# Reading the interface of a minibinder for an ester cyclase

The target is an ester cyclase from Anaerolineae. Its binding site draws on helices, strands and loops, mixing hydrophobic side chains with histidines and other polar groups.

Target sequence: MSAEENKTLLRRYFDLFNRDWTAALKEYIADEELAHHIQFFETVFPNYQLVAEDMVAEGDKVVVRTRMHGRHQGSLMNIAPTGKEVTMPFMIIYRVANGKIIQHWLIADQMGLMQQIGAMPAPEALGE

The starting design is a helical minibinder of 81 residues: SKMEEIEKKIETLLELLEEYAKIGSKEEREVIRHLVKYLAIIALFASELSEEDKDFILEILDELIEEIKKAIKEKKKEKKQ

Folding the sequences together gives this model.
Amino acid sequence: MSAEENKTLLRRYFDLFNRDWTAALKEYIADEELAHHIQFFETVFPNYQLVAEDMVAEGDKVVVRTRMHGRHQGSLMNIAPTGKEVTMPFMIIYRVANGKIIQHWLIADQMGLMQQIGAMPAPEALGE
Amino acid sequence: SKMEEIEKKIETLLELLEEYAKIGSKEEREVIRHLVKYLAIIALFASELSEEDKDFILEILDELIEEIKKAIKEKKKEKKQ
Repeated sequence: MSAEENKTLLRRYFDLFNRDWTAALKEYIADEELAHHIQFFETVFPNYQLVAEDMVAEGDKVVVRTRMHGRHQGSLMNIAPTGKEVTMPFMIIYRVANGKIIQHWLIADQMGLMQQIGAMPAPEALGE
Repeated sequence: SKMEEIEKKIETLLELLEEYAKIGSKEEREVIRHLVKYLAIIALFASELSEEDKDFILEILDELIEEIKKAIKEKKKEKKQ
């Protein structure tokens, strides 16, 4: 499939994900680790949203500069929900085959996410 | 899977840290409060680790679990004296 076709596939995936994430998993996800990641995140941030800010494709790979938006409404291990709205930028490479995401590589601002839900103090607070 | 094993070991370690916090000093409770949050971050992103990093993290978690168990045992022994 062409790079433009692969970008179109990912745009459709993001659109469905933002409307009905369980349907998006069934229709687009063959990567078991990505499915687990999404399911775990959904228990903590129900119905979180993804915004594709940039998208580049070559061969069977699509790279997306992405922003996650959610609300901390579920327990994260022994951390009770805070009700705070969060945003987390991340970069992800999707590998696609046969209309499905079959593999991914993700790097995210994990520290920023944890600071927003109060799991980690901001650097200025640590210095005090 | 290794990611699920990591998640289970973190859950075990969190339970042990909570137990230690009940018998520890105020300073120790504060440190444990922060460690619990870091461990939750690791669990949240366990699926994103390489297979080699998963193996490394599993080894570290085993070592930490054993060290906390020892620390709890020593703390309880001190209280009986």

All the structures and binding effects described here are computed predictions, not measurements. Each variant is made from, and compared with, the best design so far, called the reference.

## 1. What do Glu18Thr and Phe45Leu do to the starting design?

Predicted affinity falls sharply, and no reliable binding mode emerges. Binder Glu18 only grazes target Asn78, whereas Phe45, on the binder's second helix, nestles among target His37, Phe41, Met88, Gln110 and Leu113. Leucine may fill that pocket poorly, though neither substitution is tested alone.

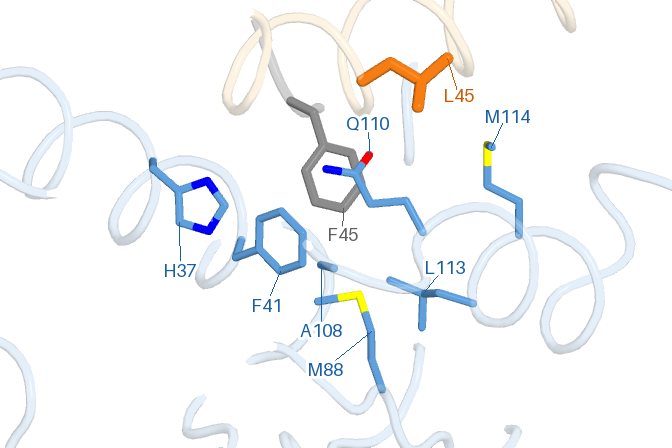
Phe45Leu, with the old side chain gray, the new one orange, and target residues including His37, Phe41 and Met88 blue. Only one of the repeated predictions is pictured each time, with dashes for its possible hydrogen bonds; a bond that most other predictions lack is treated as absent in the text.

## 2. How do Glu4Arg and Ser47His fare?

The variant is inferior by the score. Binder His47 hydrogen-bonds to target Glu33 and rests against His36 and His37, all of which serine only brushed, while Arg4 finds no lasting partner. However, binder Met3 loses target Glu33 and His36, and binder Glu7 loses its hydrogen bond to His36. The larger residue may be displacing the first helix.

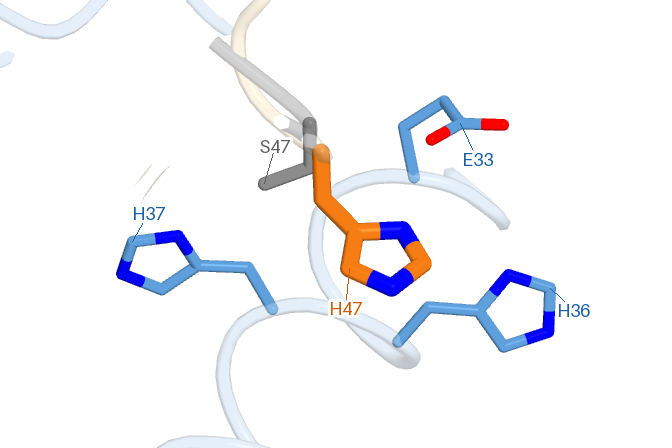
Ser47His beside target Glu33, His36 and His37.

## 3. What follows from Glu4Lys with Phe45Asp?

The modelled interface deteriorates severely, leaving the binder's placement uncertain. Binder Glu4 hardly reaches target His36, so suspicion falls on position 45, where a short, charged side chain would be costly to bury in a largely hydrophobic pocket.

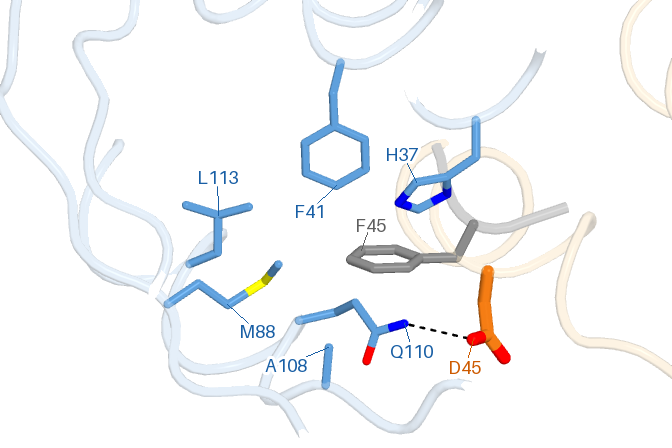
Phe45Asp with target Phe41, Met88 and Leu113.

## 4. What happens with Glu7Asp and Glu48Ile?

Predicted affinity falls steeply, with no dependable complex. In the reference, binder Glu7 hydrogen-bonds to target His36, and binder Glu48 to target His37 and His104. Aspartate shortens the reach of one, and isoleucine makes the other branched and nonpolar. Which change matters is unresolved.

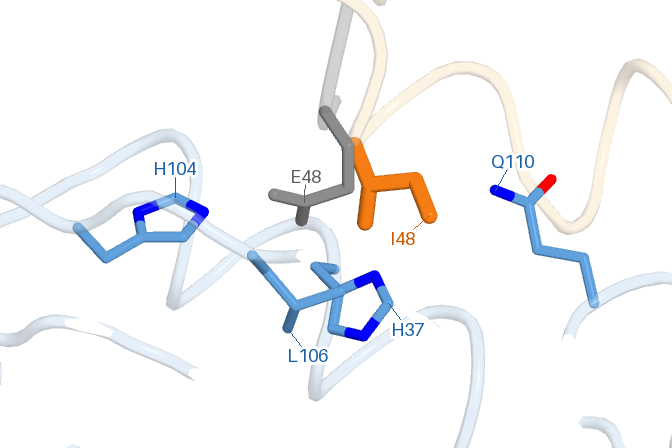
Glu48Ile near target His37, His104 and Leu106.

## 5. Where do Tyr38Lys and Phe45Met lead?

This variant is far inferior by the score and cannot be placed with confidence. The binder gives up two rings, Tyr38 against target Met120 and Phe45 in its pocket. Either loss of hydrophobic surface could contribute.

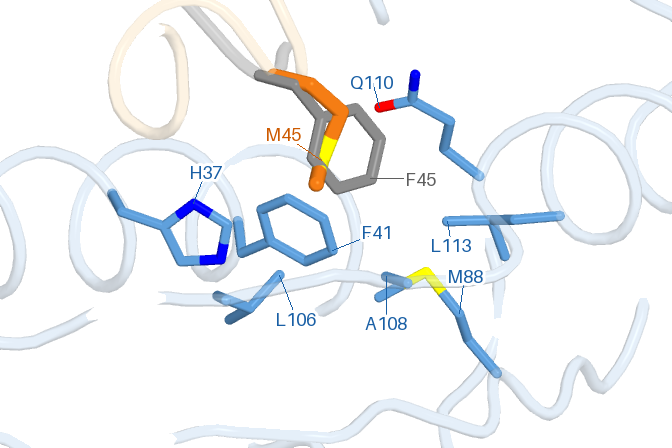
Phe45Met among target His37, Phe41, Met88 and Leu113.

## 6. What if Phe45Met comes with Ile41Leu?

Predicted affinity falls. Binder Leu41 extends beyond target Met114 to Gln110, Met111 and Met120, but Met45 keeps only target Gln110 of the ring's partners. Binder Glu48 also loses its hydrogen bonds. A flexible methionine appears to be a poor stand-in for the broad, flat ring.

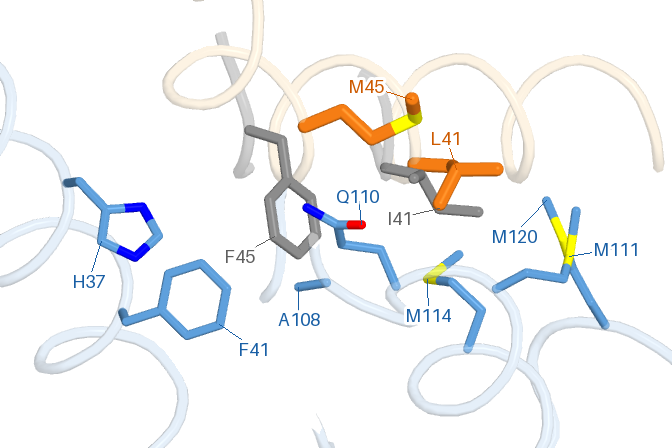
Phe45Met and Ile41Leu with target Phe41, Gln110, Met114 and Met120.

## 7. What is the effect of Glu4Asp and Leu44Asp?

The modelled interface deteriorates greatly, and no trustworthy arrangement remains. Binder Glu4 is peripheral, but Leu44 lies against target Phe41 and Leu76. Aspartate there would have to shed water without a compensating charge, which is the likelier problem.

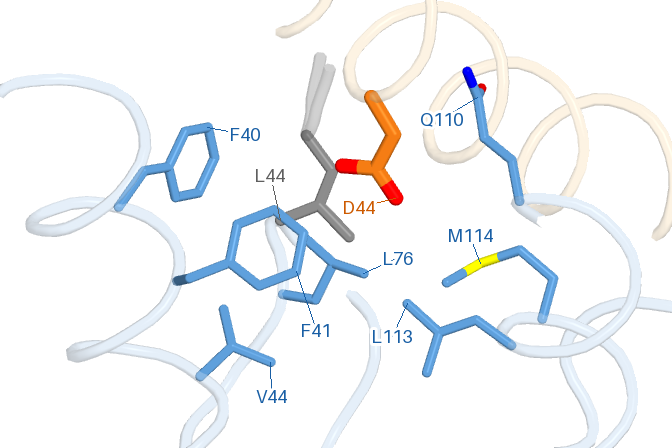
Leu44Asp, laid onto the earlier design's pose, near target Phe40, Phe41 and Leu76.

## 8. How do Glu11Arg and Val36Glu compare?

Predicted affinity rises sharply, and this variant becomes the reference. Binder Glu11 had no consistent partner, whereas Arg11 lies against target Met77. Binder Glu36 hydrogen-bonds to target Asn78, which valine only skimmed. Binder Leu14 also gains contact with Asn78, and Ala40 with Met77. Together, the substitutions seem to secure this target loop, offering a long side chain to its methionine and an acceptor to its amide.

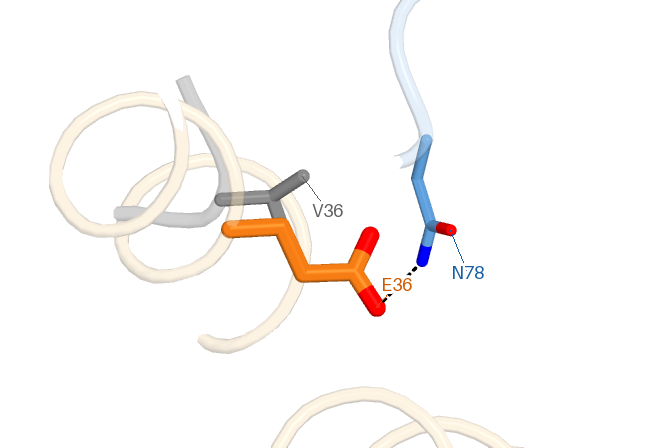
Val36Glu beside target Asn78.

## 9. What comes of Glu4Leu and Ile41Leu?

The modelled interface improves, so both substitutions join Arg11 and Glu36 in the reference. Binder Leu4 settles against target His36, which glutamate scarcely met. Binder Leu41 keeps the contacts that isoleucine now has with target Gln110 and Met114, and adds Met120. Extra nonpolar packing at either position could explain the gain.

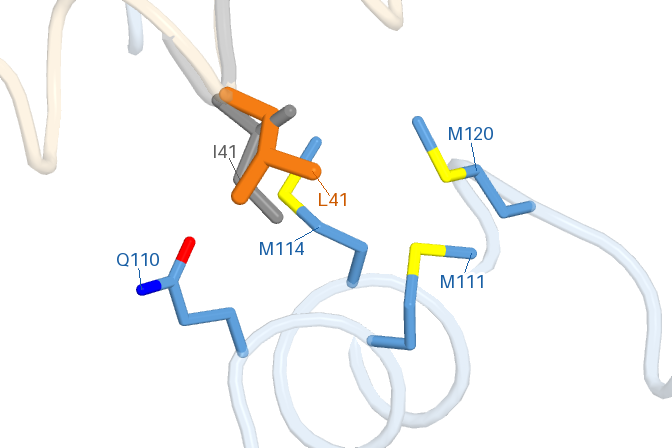
Ile41Leu with target Gln110, Met111, Met114 and Met120.

## 10. What about Ala40Val and Leu44Ile?

The result is far inferior by the score. Binder Val40 adds target Met114 to alanine's partners, Leu76, Met77 and Ile79, but binder Ile44 loses target Phe41. Binder Phe45 also loses target Leu113, and Ser47 its hydrogen bond to target His37. Both new residues branch next to the backbone, which may disturb how the helix sits.

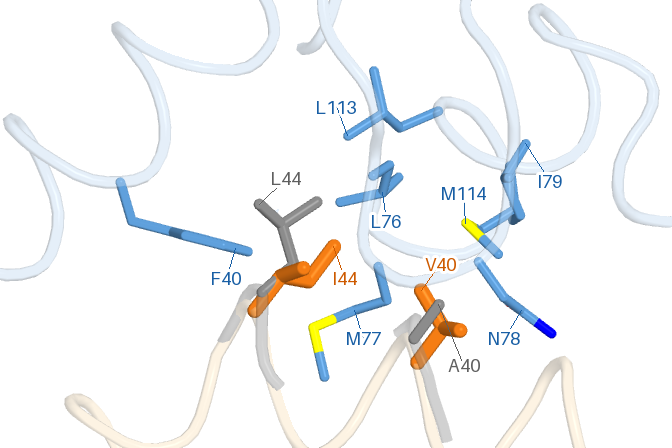
Leu44Ile and Ala40Val near target Phe40, Leu76, Met77 and Ile79.

## 11. How does the design respond to Lys37Val and Ser47Phe?

Predicted affinity falls. Binder Val37 gains target Met120 but forfeits lysine's hydrogen bond to the Ala119 backbone. Binder Phe47 trades serine's bond to target His37 for packing against His36, His37 and Phe40, while binder Met3 and Leu4 lose target His36. As with histidine, bulk at position 47 may crowd the first helix.

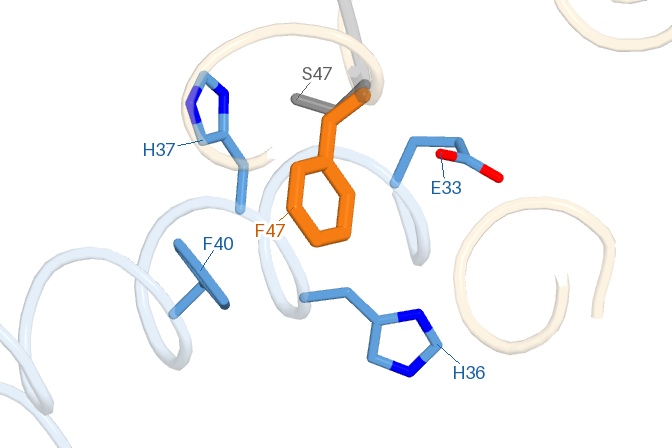
Ser47Phe beside target Glu33, His36, His37 and Phe40.

## 12. And Lys37Val paired with Lys54Arg?

Predicted affinity is about unchanged, and the reference stays. Binder Val37 again exchanges the backbone bond for target Met120, while Arg54, on the third helix, preserves the salt bridge to target Glu33. This tolerance points to Phe47 as the likelier liability in the previous variant.

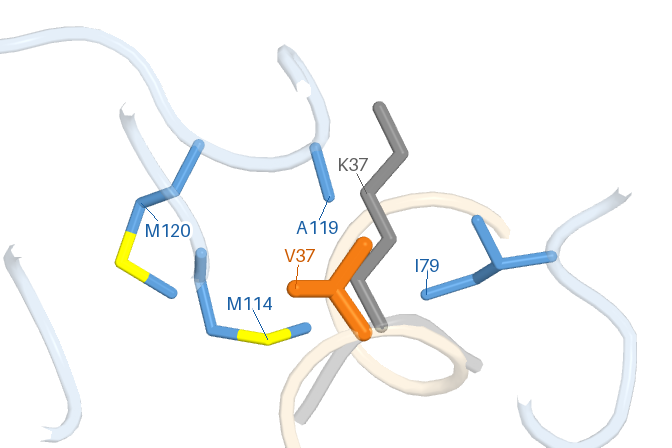
Lys37Val near target Ile79, Met114, Ala119 and Met120.

## 13. What do Glu48Ala and Lys54Arg bring?

The variant is roughly level by the score and is not carried forward. Binder Ala48 still touches target Leu106 but loses His104, hydrogen bond included, and Arg54 keeps the salt bridge. Glutamate's bond therefore looks dispensable here. The earlier result with Glu7Asp and Glu48Ile may owe more to the shortened residue 7 or to isoleucine's shape.

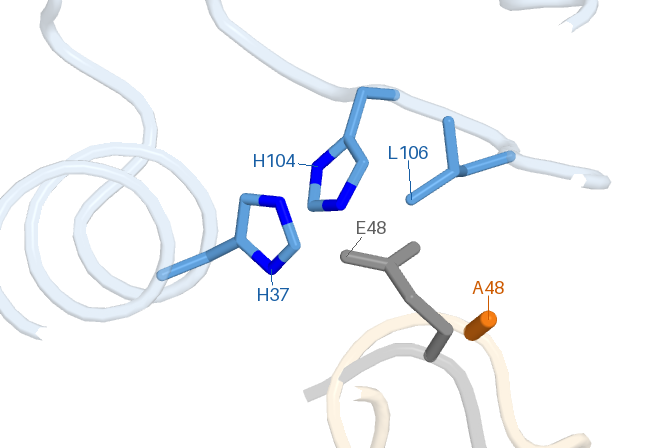
Glu48Ala with target His37, His104 and Leu106.

## 14. How do Leu14Gly and Glu18Asn turn out?

The modelled interface deteriorates markedly. Binder Asn18 gains a hydrogen bond to target Asn78, but Gly14 gives up leucine's packing against Met77 and Asn78, and binder Arg11 loses Met77 too. Glycine removes a hydrophobic side chain and tends to loosen helices, which probably outweighs the new bond.

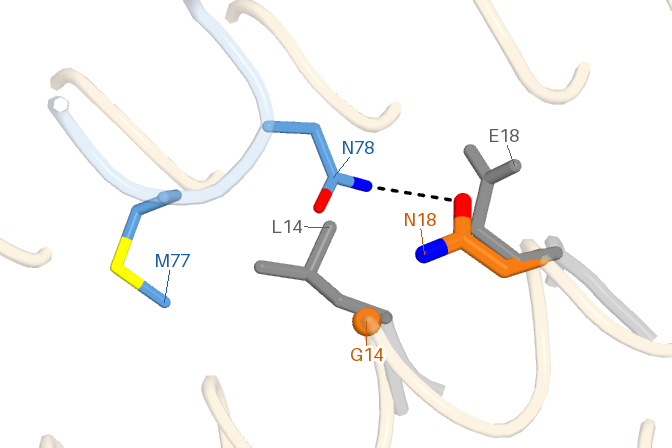
Leu14Gly and Glu18Asn beside target Met77 and Asn78.

## 15. What results from Ile10Trp and Phe45Tyr?

Predicted affinity falls a long way, with no convincing bound position. In the reference, binder Ile10 touches target Met77, and Phe45 occupies its pocket. Tryptophan may be too bulky beside the loop, or tyrosine's hydroxyl may lack room or a partner. The pair cannot tell us which.

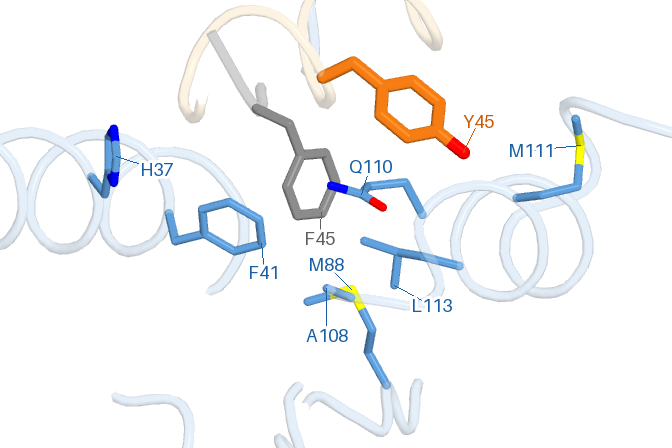
Phe45Tyr among target His37, Phe41, Met88 and Gln110.

## 16. Where do Leu14Lys and Phe45Met leave the design?

It is far inferior by the score. Binder Lys14 still reaches target Met77 and Asn78, although Arg11 loses Met77. Binder Met45 again retains only target Gln110, and Leu41 loses target Met114. Poorer packing at both the loop and the pocket is a plausible cause.

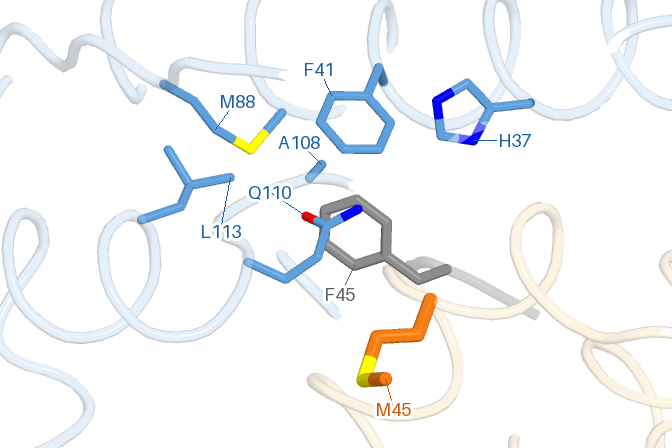
Phe45Met with target Phe41, Met88, Gln110 and Leu113.

## What does this target want from a binder?

The best design is variant 9, which carries Glu4Leu, Glu11Arg, Val36Glu and Ile41Leu. It is far superior to the start by the score, and its interface is predicted with confidence.

Its sequence: SKMLEIEKKIRTLLELLEEYAKIGSKEEREVIRHLEKYLALIALFASELSEEDKDFILEILDELIEEIKKAIKEKKKEKKQ

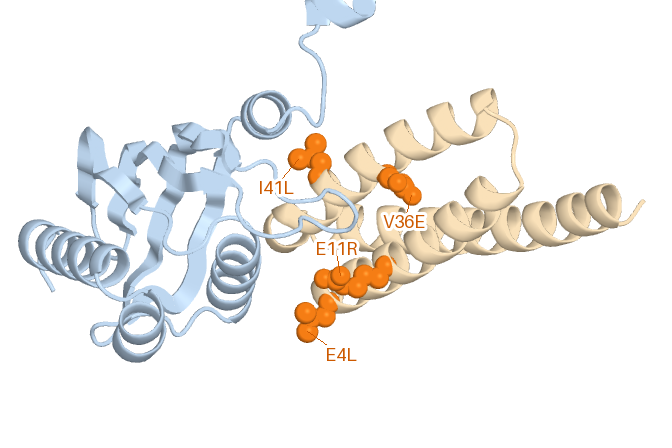
The whole final complex, with the target pale blue, the binder pale orange and the substituted side chains as orange spheres.

The predictions favor a hydrophobic face on the binder's second helix: phenylalanine at 45 for the pocket around target Phe41, Met88 and Leu113, leucines at 44 and 41, and a small alanine at 40. At the target's Met77 and Asn78, they favor packing from binder Ile10 and Leu14, with Arg11 and the hydrogen-bonding Glu36 as a pair. Near target His36 and His37, they favor binder Leu4, Glu7 and a compact Ser47. Binder positions 37, 48 and 54 appear more forgiving, accepting valine, alanine and arginine in the pairs tried.

Because the substitutions come in pairs, individual effects remain inferences. With that caution, the predictions argue against replacing binder Phe45, placing a charge at 44, branching near the backbone at 40 and 44 together, adding bulk at 47, or exchanging Leu14 for glycine or lysine.